Client: The target is Protein S100, with this sequence: MNLQTAMMTIIGVFRKNAGQDKTLNKAELKTLLEAEFQGLLGNAKDKNVIDELFKELDQDGNGSVDFTEFVTMVAALSVAINGMG

The starting minibinder is: SRRALYRRRIRRELLEHLDFLARFVLFFNKMYGGADPSLSDEAQVERIKRRMRGLIDRAADAAVDLVFN

The predicted pose of the binder on its target:
């Protein structure tokens, strides 16, 4: 997979789950993470982890996560995963 | 601790690649109508970078929590 394909995939995942306003509410973020990152969320993890993640990403408390917040989180997750090994 | 090491590594890597990540966001914004046409590309990139710097610690905490839990 080349860089351009990876970038378009990230955009596609965000747009598939985001509403018409191009942001993710909590339910949409949960759906995205369960579909794309389910190995990280695990089967026995705290059900509140998604709620806490949304609260961390939604700095202004308006109930949505925009693309800048999403890209920052995805980049952080990618580093964490690769750092494990 | 492993959590502290990963958090520091995440912060360092995001800061090191911040310009690229901000330009990726600008590409998205231009494609889908979120760009501010009153600003040059360089001004928009710097605005996005400043916002991302404010997010990095929270994103690192969230990433570590997901990976270790």
């Amino acid at each position: 997979m080349n860089l351009q394909t990876a970038m378009m995939t990230i955009i596609g995942v965000f747009r598939k789950n985001a509403g018409q306003d191009k942001t993710l509410n909590k339910a949409e973020l949960k759906t995205l993470l369960e579909a794309e990152f389910q190995g990280l969320l695990g089967n026995a993890k705290d059900k509140n982890v998604i709620d806490e993640l949304f609260k961390e990403l939604d700095q202004d408390g308006n109930g949505s996560v925009d693309f800048t917040e999403f890209v920052t989180m995805v980049a952080a997750l990618s580093v964490a995963i690769n750092g494990m090994g | 601790s492993r959590r502290a090491l990963y958090r520091r590594r995440i912060r360092r890597e995001l800061l090191e690649h911040l310009d690229f990540l901000a330009r990726f966001v600008l590409f998205f914004n231009k494609m889908y109508g979120g760009a501010d046409p009153s600003l040059s590309d360089e001004a928009q990139v710097e605005r996005i970078k400043r916002r991302m710097r404010g997010l990095i610690d929270r994103a690192a905490d969230a990433a570590v929590d997901l990976v270790f839990n």

Consultant: All the structures and binding effects we discuss are computed, not measured.

Client: The first mutant changes binder isoleucine 10 to proline and leucine 55 to glutamate. What happens?

Consultant: Predicted affinity falls. In helix 1, Pro10 loses isoleucine's contact with target Ala76, and proline tends to disrupt helices. In helix 2, Glu55 hydrogen-bonds to target Thr72 but brings a negative charge near target Glu69. Either mutation could be responsible.

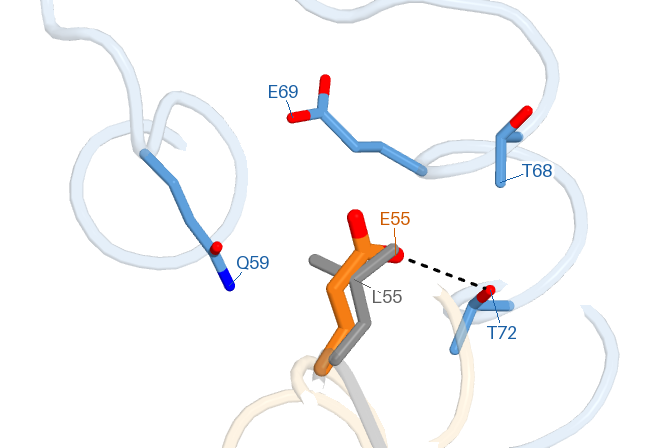
Leucine 55 to glutamate, with the old side chain gray, the new one orange, and target Gln59, Thr68, Glu69 and Thr72 blue. Dashes in these pictures mark polar contacts in a single prediction; the text goes by what most predictions agree on, which may be fewer bonds.

Client: What about methionine 52 to tyrosine with asparagine 69 to glutamine?

Consultant: The pair is expected to hurt. Met52 in helix 2 rests against target Thr68 and Val71, whereas tyrosine meets Thr72 instead, perhaps because its rigid ring fits poorly. Gln69, at the binder's tail, reaches target Val49. Their effects cannot be separated here.

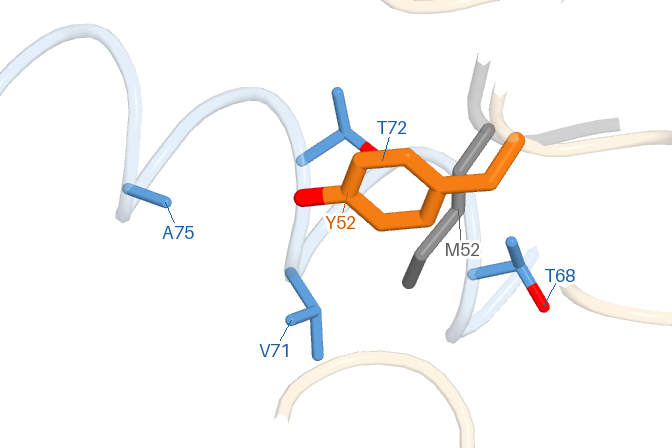
Methionine 52 to tyrosine, with target Thr68, Val71, Thr72 and Ala75.

Client: And arginine 2 to lysine with glutamate 13 to aspartate?

Consultant: Predicted affinity holds steady, so neither is kept. Both helix 1 mutations preserve charge. Position 2 has no lasting target contact either way, and position 13 still touches target Val79.

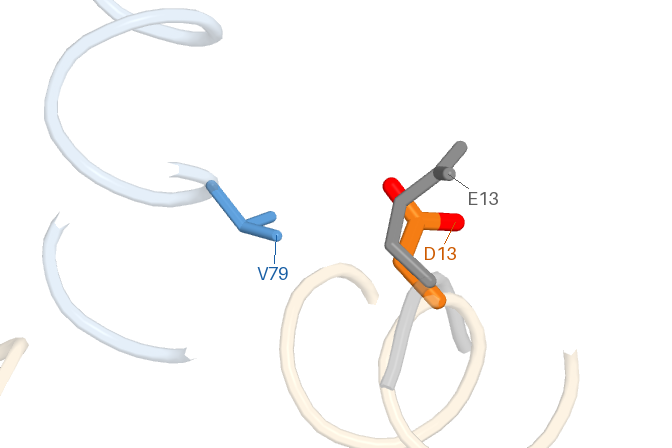
Glutamate 13 to aspartate, beside target Val79.

Client: How about valine 25 to tryptophan and alanine 59 to tryptophan?

Consultant: The predicted effect is strongly negative. Binder Val25 nestles against target Phe67, Thr68 and Val71, and binder Ala59 against target Thr72. The mutant cannot be placed reliably, so its contacts are unknown, but one or both sites probably lack room for tryptophan.

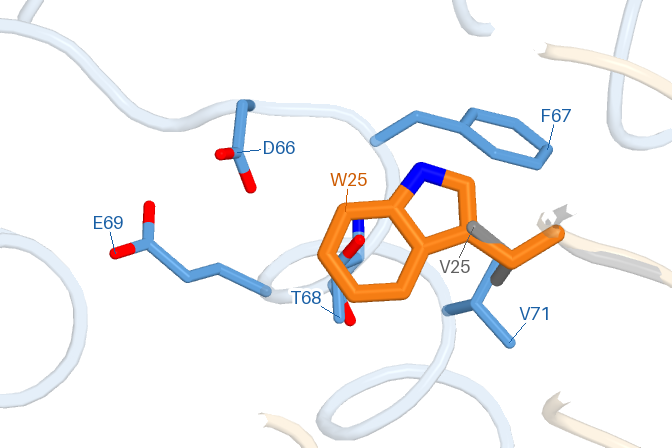
Valine 25 to tryptophan, overlaid on the earlier design's pose, with target Phe67, Thr68 and Val71.

Client: What does phenylalanine 20 to leucine do?

Consultant: Predicted affinity falls sharply. Phe20 in helix 1 covers target Leu3 and Met7, and no dependable pose emerges with leucine. Being hydrophobic is apparently not enough here; the ring's reach or flat face may matter.

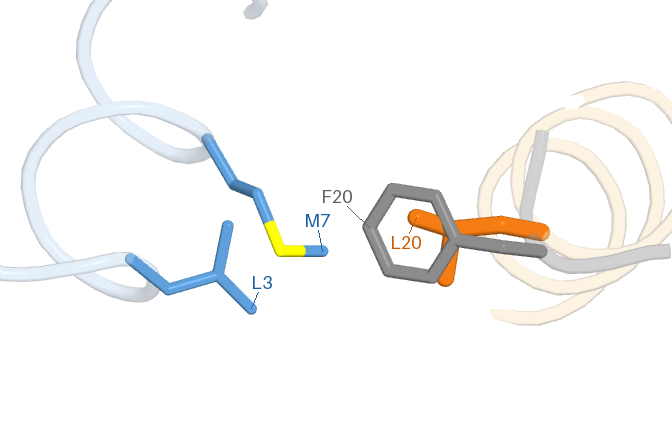
Phenylalanine 20 to leucine, overlaid on the earlier design's pose, with target Leu3 and Met7.

Client: And phenylalanine 28 to tyrosine with aspartate 65 to asparagine?

Consultant: Predicted affinity rises, making this the best design so far. Tyr28 in helix 1 keeps the ring's contacts with target Ile11, Phe14 and Phe67 and hydrogen-bonds to target Arg15, while binder Tyr32 loses its own bond to that arginine. Position 65 in helix 2 sheds a negative charge but has no steady contact before or after. Either mutation may contribute, and both carry forward.

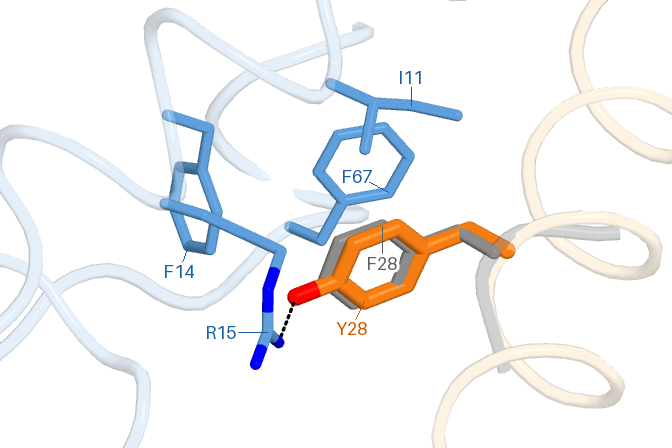
Phenylalanine 28 to tyrosine, with target Ile11, Phe14, Arg15 and Phe67.

Client: What about tyrosine 28 to methionine with leucine 66 to phenylalanine?

Consultant: Against the new best, the predicted effect is negative. Binder Met28 retains target Ile11 and Phe67 but loses Phe14 and Arg15. Near the end of helix 2, Phe66 adds target Leu53 and Leu77 to its neighbours. Losing the ring at 28 may outweigh that gain, though Phe66 could itself fit badly.

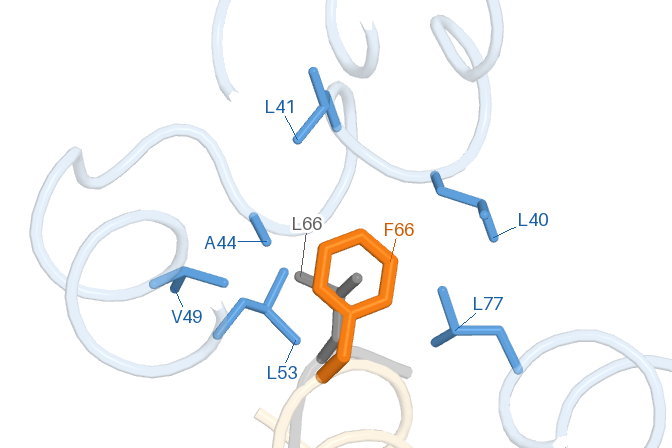
Leucine 66 to phenylalanine, with target Leu40, Leu41, Val49, Leu53 and Leu77.

Client: How does aspartate 61 to arginine fare?

Consultant: It is expected to help, and it joins the best design so far. Asp61 in helix 2 has no stable partner, and in the starting design it lies near the similarly charged target Glu56. Arginine forms a salt bridge with that glutamate, which likely explains the gain.

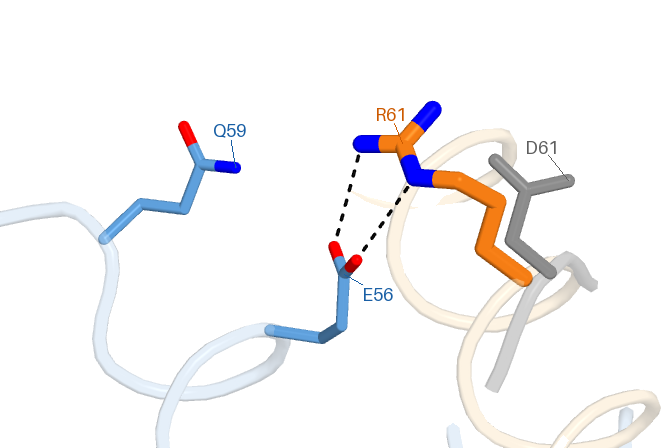
Aspartate 61 to arginine, with target Glu56 and Gln59.

Client: And phenylalanine 24 to leucine with tyrosine 28 to phenylalanine?

Consultant: Predicted affinity falls. Leu24 in helix 1 touches the same target residues as the ring it replaces: Met7, Ile10, Ile11, Phe67 and Val71. Binder Phe28 keeps its neighbours but cannot hydrogen-bond to target Arg15. This mutant alone cannot distinguish the smaller side chain from the missing hydroxyl as the cause.

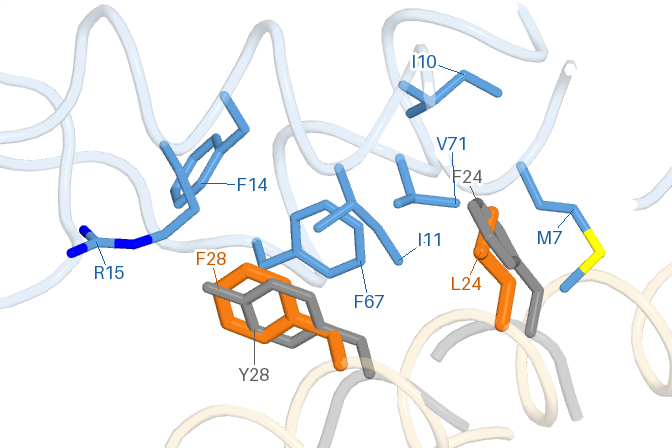
Phenylalanine 24 to leucine and tyrosine 28 to phenylalanine, with target Met7, Ile11, Arg15 and Phe67.

Client: What does glutamate 13 to valine do?

Consultant: The predicted effect is neutral, and glutamate stays. Valine also lies against target Val79, suggesting that this contact needs no charge. Binder Tyr6 loses its hydrogen bond to the backbone of target Gly83 at no evident cost.

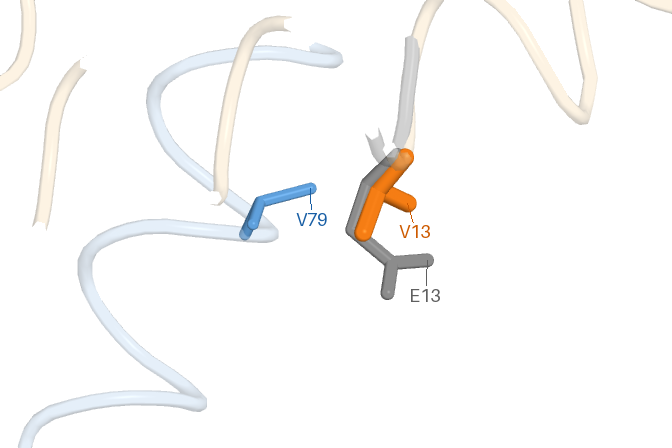
Glutamate 13 to valine, beside target Val79.

Client: And methionine 52 to isoleucine?

Consultant: Predicted affinity is about the same, so methionine remains. Isoleucine keeps target Thr68 but lets go of Val71. Losing Val71 therefore seems insufficient to explain the earlier mutant with tyrosine here.

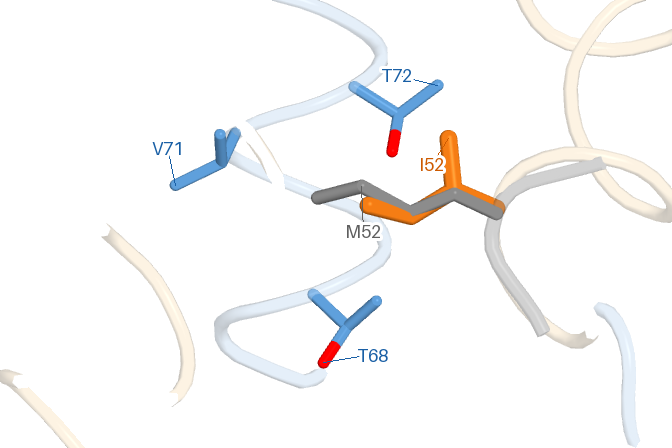
Methionine 52 to isoleucine, with target Thr68, Val71 and Thr72.

Client: What about asparagine 69 to phenylalanine?

Consultant: It is expected to make little difference and is not adopted. The binder's last residue trades target Val49 for Asn43. The tail may be flexible enough to rearrange without a net gain.

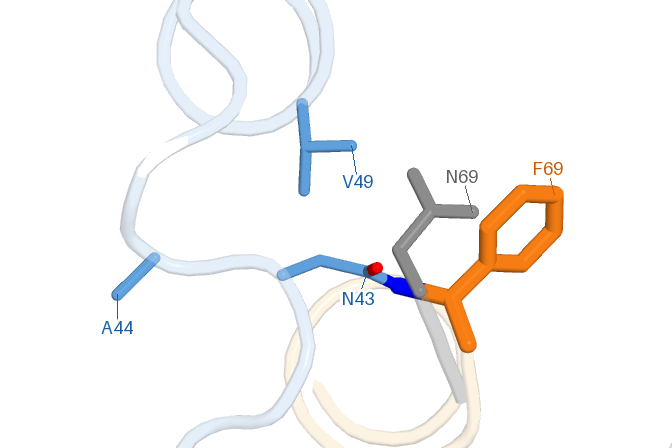
Asparagine 69 to phenylalanine, with target Asn43, Ala44 and Val49.

Client: How does tyrosine 6 to arginine fare?

Consultant: The predicted effect is positive, and this becomes the best design so far. Early in helix 1, Arg6 hydrogen-bonds to the backbone of target Gly83, as tyrosine does, while binder Phe68 gains contact with target Ala80. The contacts offer no clear explanation, though a positive charge may suit the exposed carbonyls where the target's last helix ends.

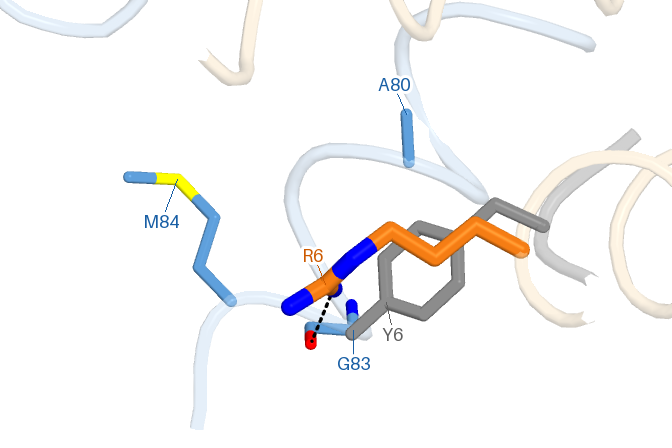
Tyrosine 6 to arginine, with target Ala80, Gly83 and Met84.

Client: And alanine 63 to tryptophan?

Consultant: That is expected to hurt. Ala63 in helix 2 sits against target Ala76 and Leu77. Tryptophan also reaches target Leu41, Leu53 and Met73, hydrogen-bonding to the methionine's backbone. However, binder Leu21, Ala59 and Leu66 lose target Val71, Thr72 and Leu77, respectively, so the bulky ring may be wedging the surfaces apart.

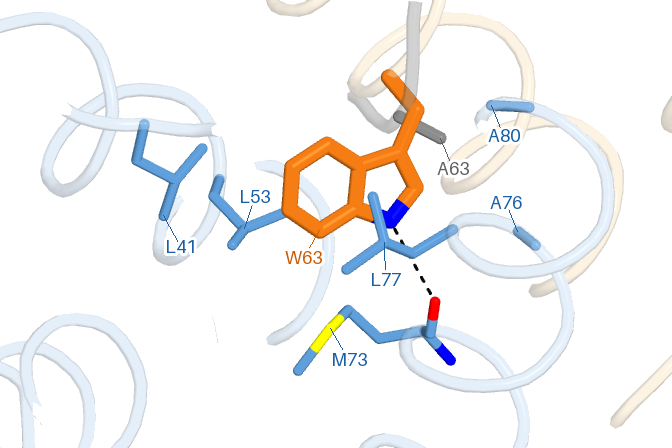
Alanine 63 to tryptophan, with target Leu41, Leu53, Met73, Ala76 and Leu77.

Client: What about phenylalanine 24 to leucine on its own?

Consultant: Predicted affinity hardly moves, and phenylalanine stays. Leucine again covers the same hydrophobic target patch. That points to the loss of binder Tyr28 as the likelier problem in the earlier pair, although the design now also carries Arg6.

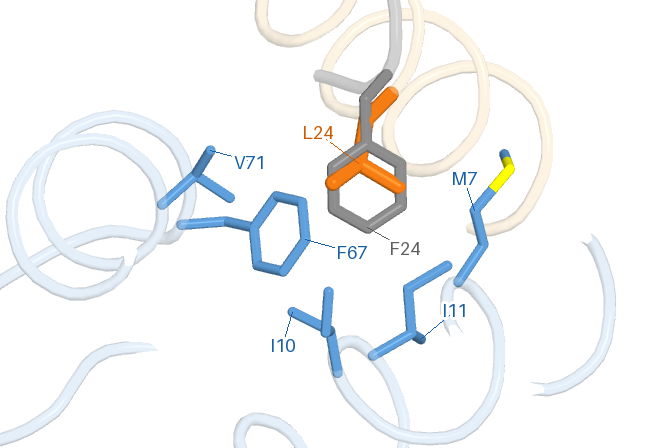
Phenylalanine 24 to leucine, with target Met7, Ile10, Ile11, Phe67 and Val71.

Client: And tyrosine 32 to glycine?

Consultant: The predicted effect is neutral, so it is not kept. Tyr32 in helix 1 leans on target Ile11 and Arg15, while glycine only grazes Arg15. Binder Tyr28 also loses its hydrogen bond to that arginine, so this bond alone may not explain the apparent preference for tyrosine at 28.

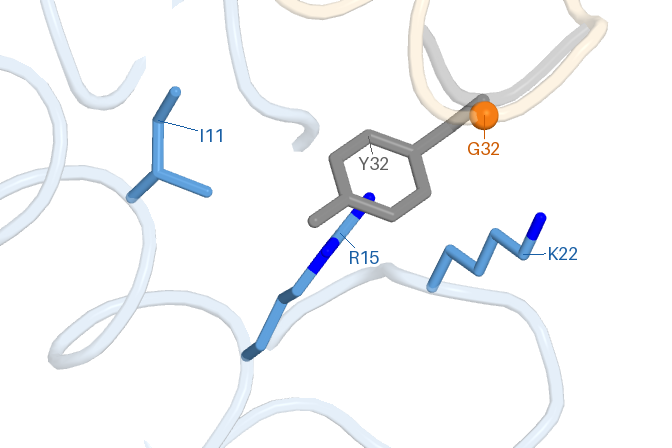
Tyrosine 32 to glycine, with target Ile11, Arg15 and Lys22.

Client: How about glutamate 13 to alanine with leucine 14 to serine?

Consultant: Predicted affinity is essentially unchanged, and neither carries forward. Binder Ala13 still meets target Val79, while binder Ser14 only skims target Ala75 and Ala76, where leucine makes firm contact. This stretch of helix 1 seems tolerant.

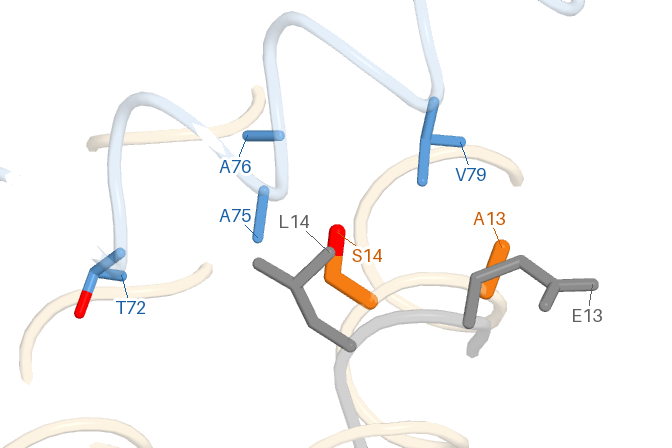
Glutamate 13 to alanine and leucine 14 to serine, with target Thr72, Ala75, Ala76 and Val79.

Client: What does valine 67 to asparagine do?

Consultant: Predicted affinity falls steeply. Val67, at the end of helix 2, tucks against target Ala80, Ile81 and Met84. Asparagine leaves that patch and makes a backbone hydrogen bond with target Asp46, and contacts shift along both binder helices. A polar amide probably suits this greasy site poorly.

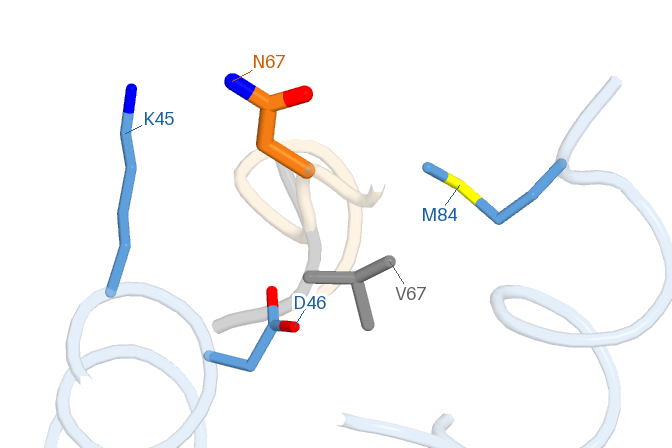
Valine 67 to asparagine, with the old binder overlaid on the new pose, near target Lys45, Asp46 and Met84.

Client: Which design is best overall?

Consultant: It combines tyrosine 6 to arginine, phenylalanine 28 to tyrosine, aspartate 61 to arginine and aspartate 65 to asparagine, and its predicted affinity is far above the start's. Its sequence is: SRRALRRRRIRRELLEHLDFLARFVLFYNKMYGGADPSLSDEAQVERIKRRMRGLIDRAARAAVNLVFN

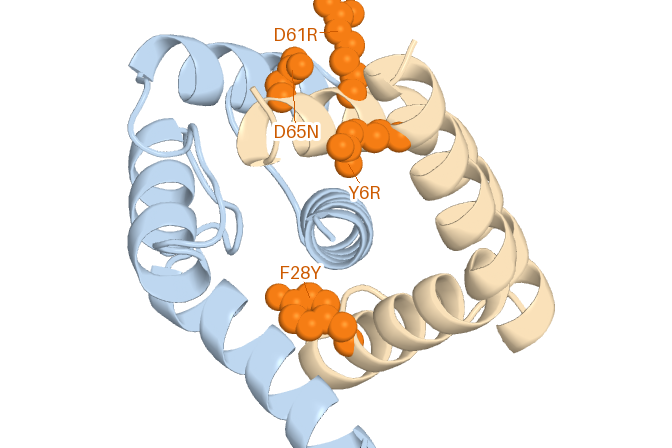
The final complex, with the target pale blue, the binder pale orange and the side chains that differ from the start as orange spheres.

Client: So what does this target want from a binder?

Consultant: The predictions favor a hydrophobic face spanning both binder helices. The clearest anchors are Phe20, near target Leu3, and nonpolar Val67, against target Ala80, Ile81 and Met84. Binder position 24 accepts phenylalanine or leucine, while paired mutations suggest that 28 prefers tyrosine, beside target Phe14 and Arg15. Arginine is favored at binder 61, opposite target Glu56, and at 6, near target Gly83. Binder positions 13, 14, 32 and 69 look more forgiving, and 52 accepts isoleucine.

The predictions argue against shrinking binder Phe20, making 67 polar or putting tryptophan at 63. Paired mutations also cast doubt on tryptophan at binder 25 or 59, tyrosine at 52, proline at 10 and a negative charge at 55, next to target Glu69.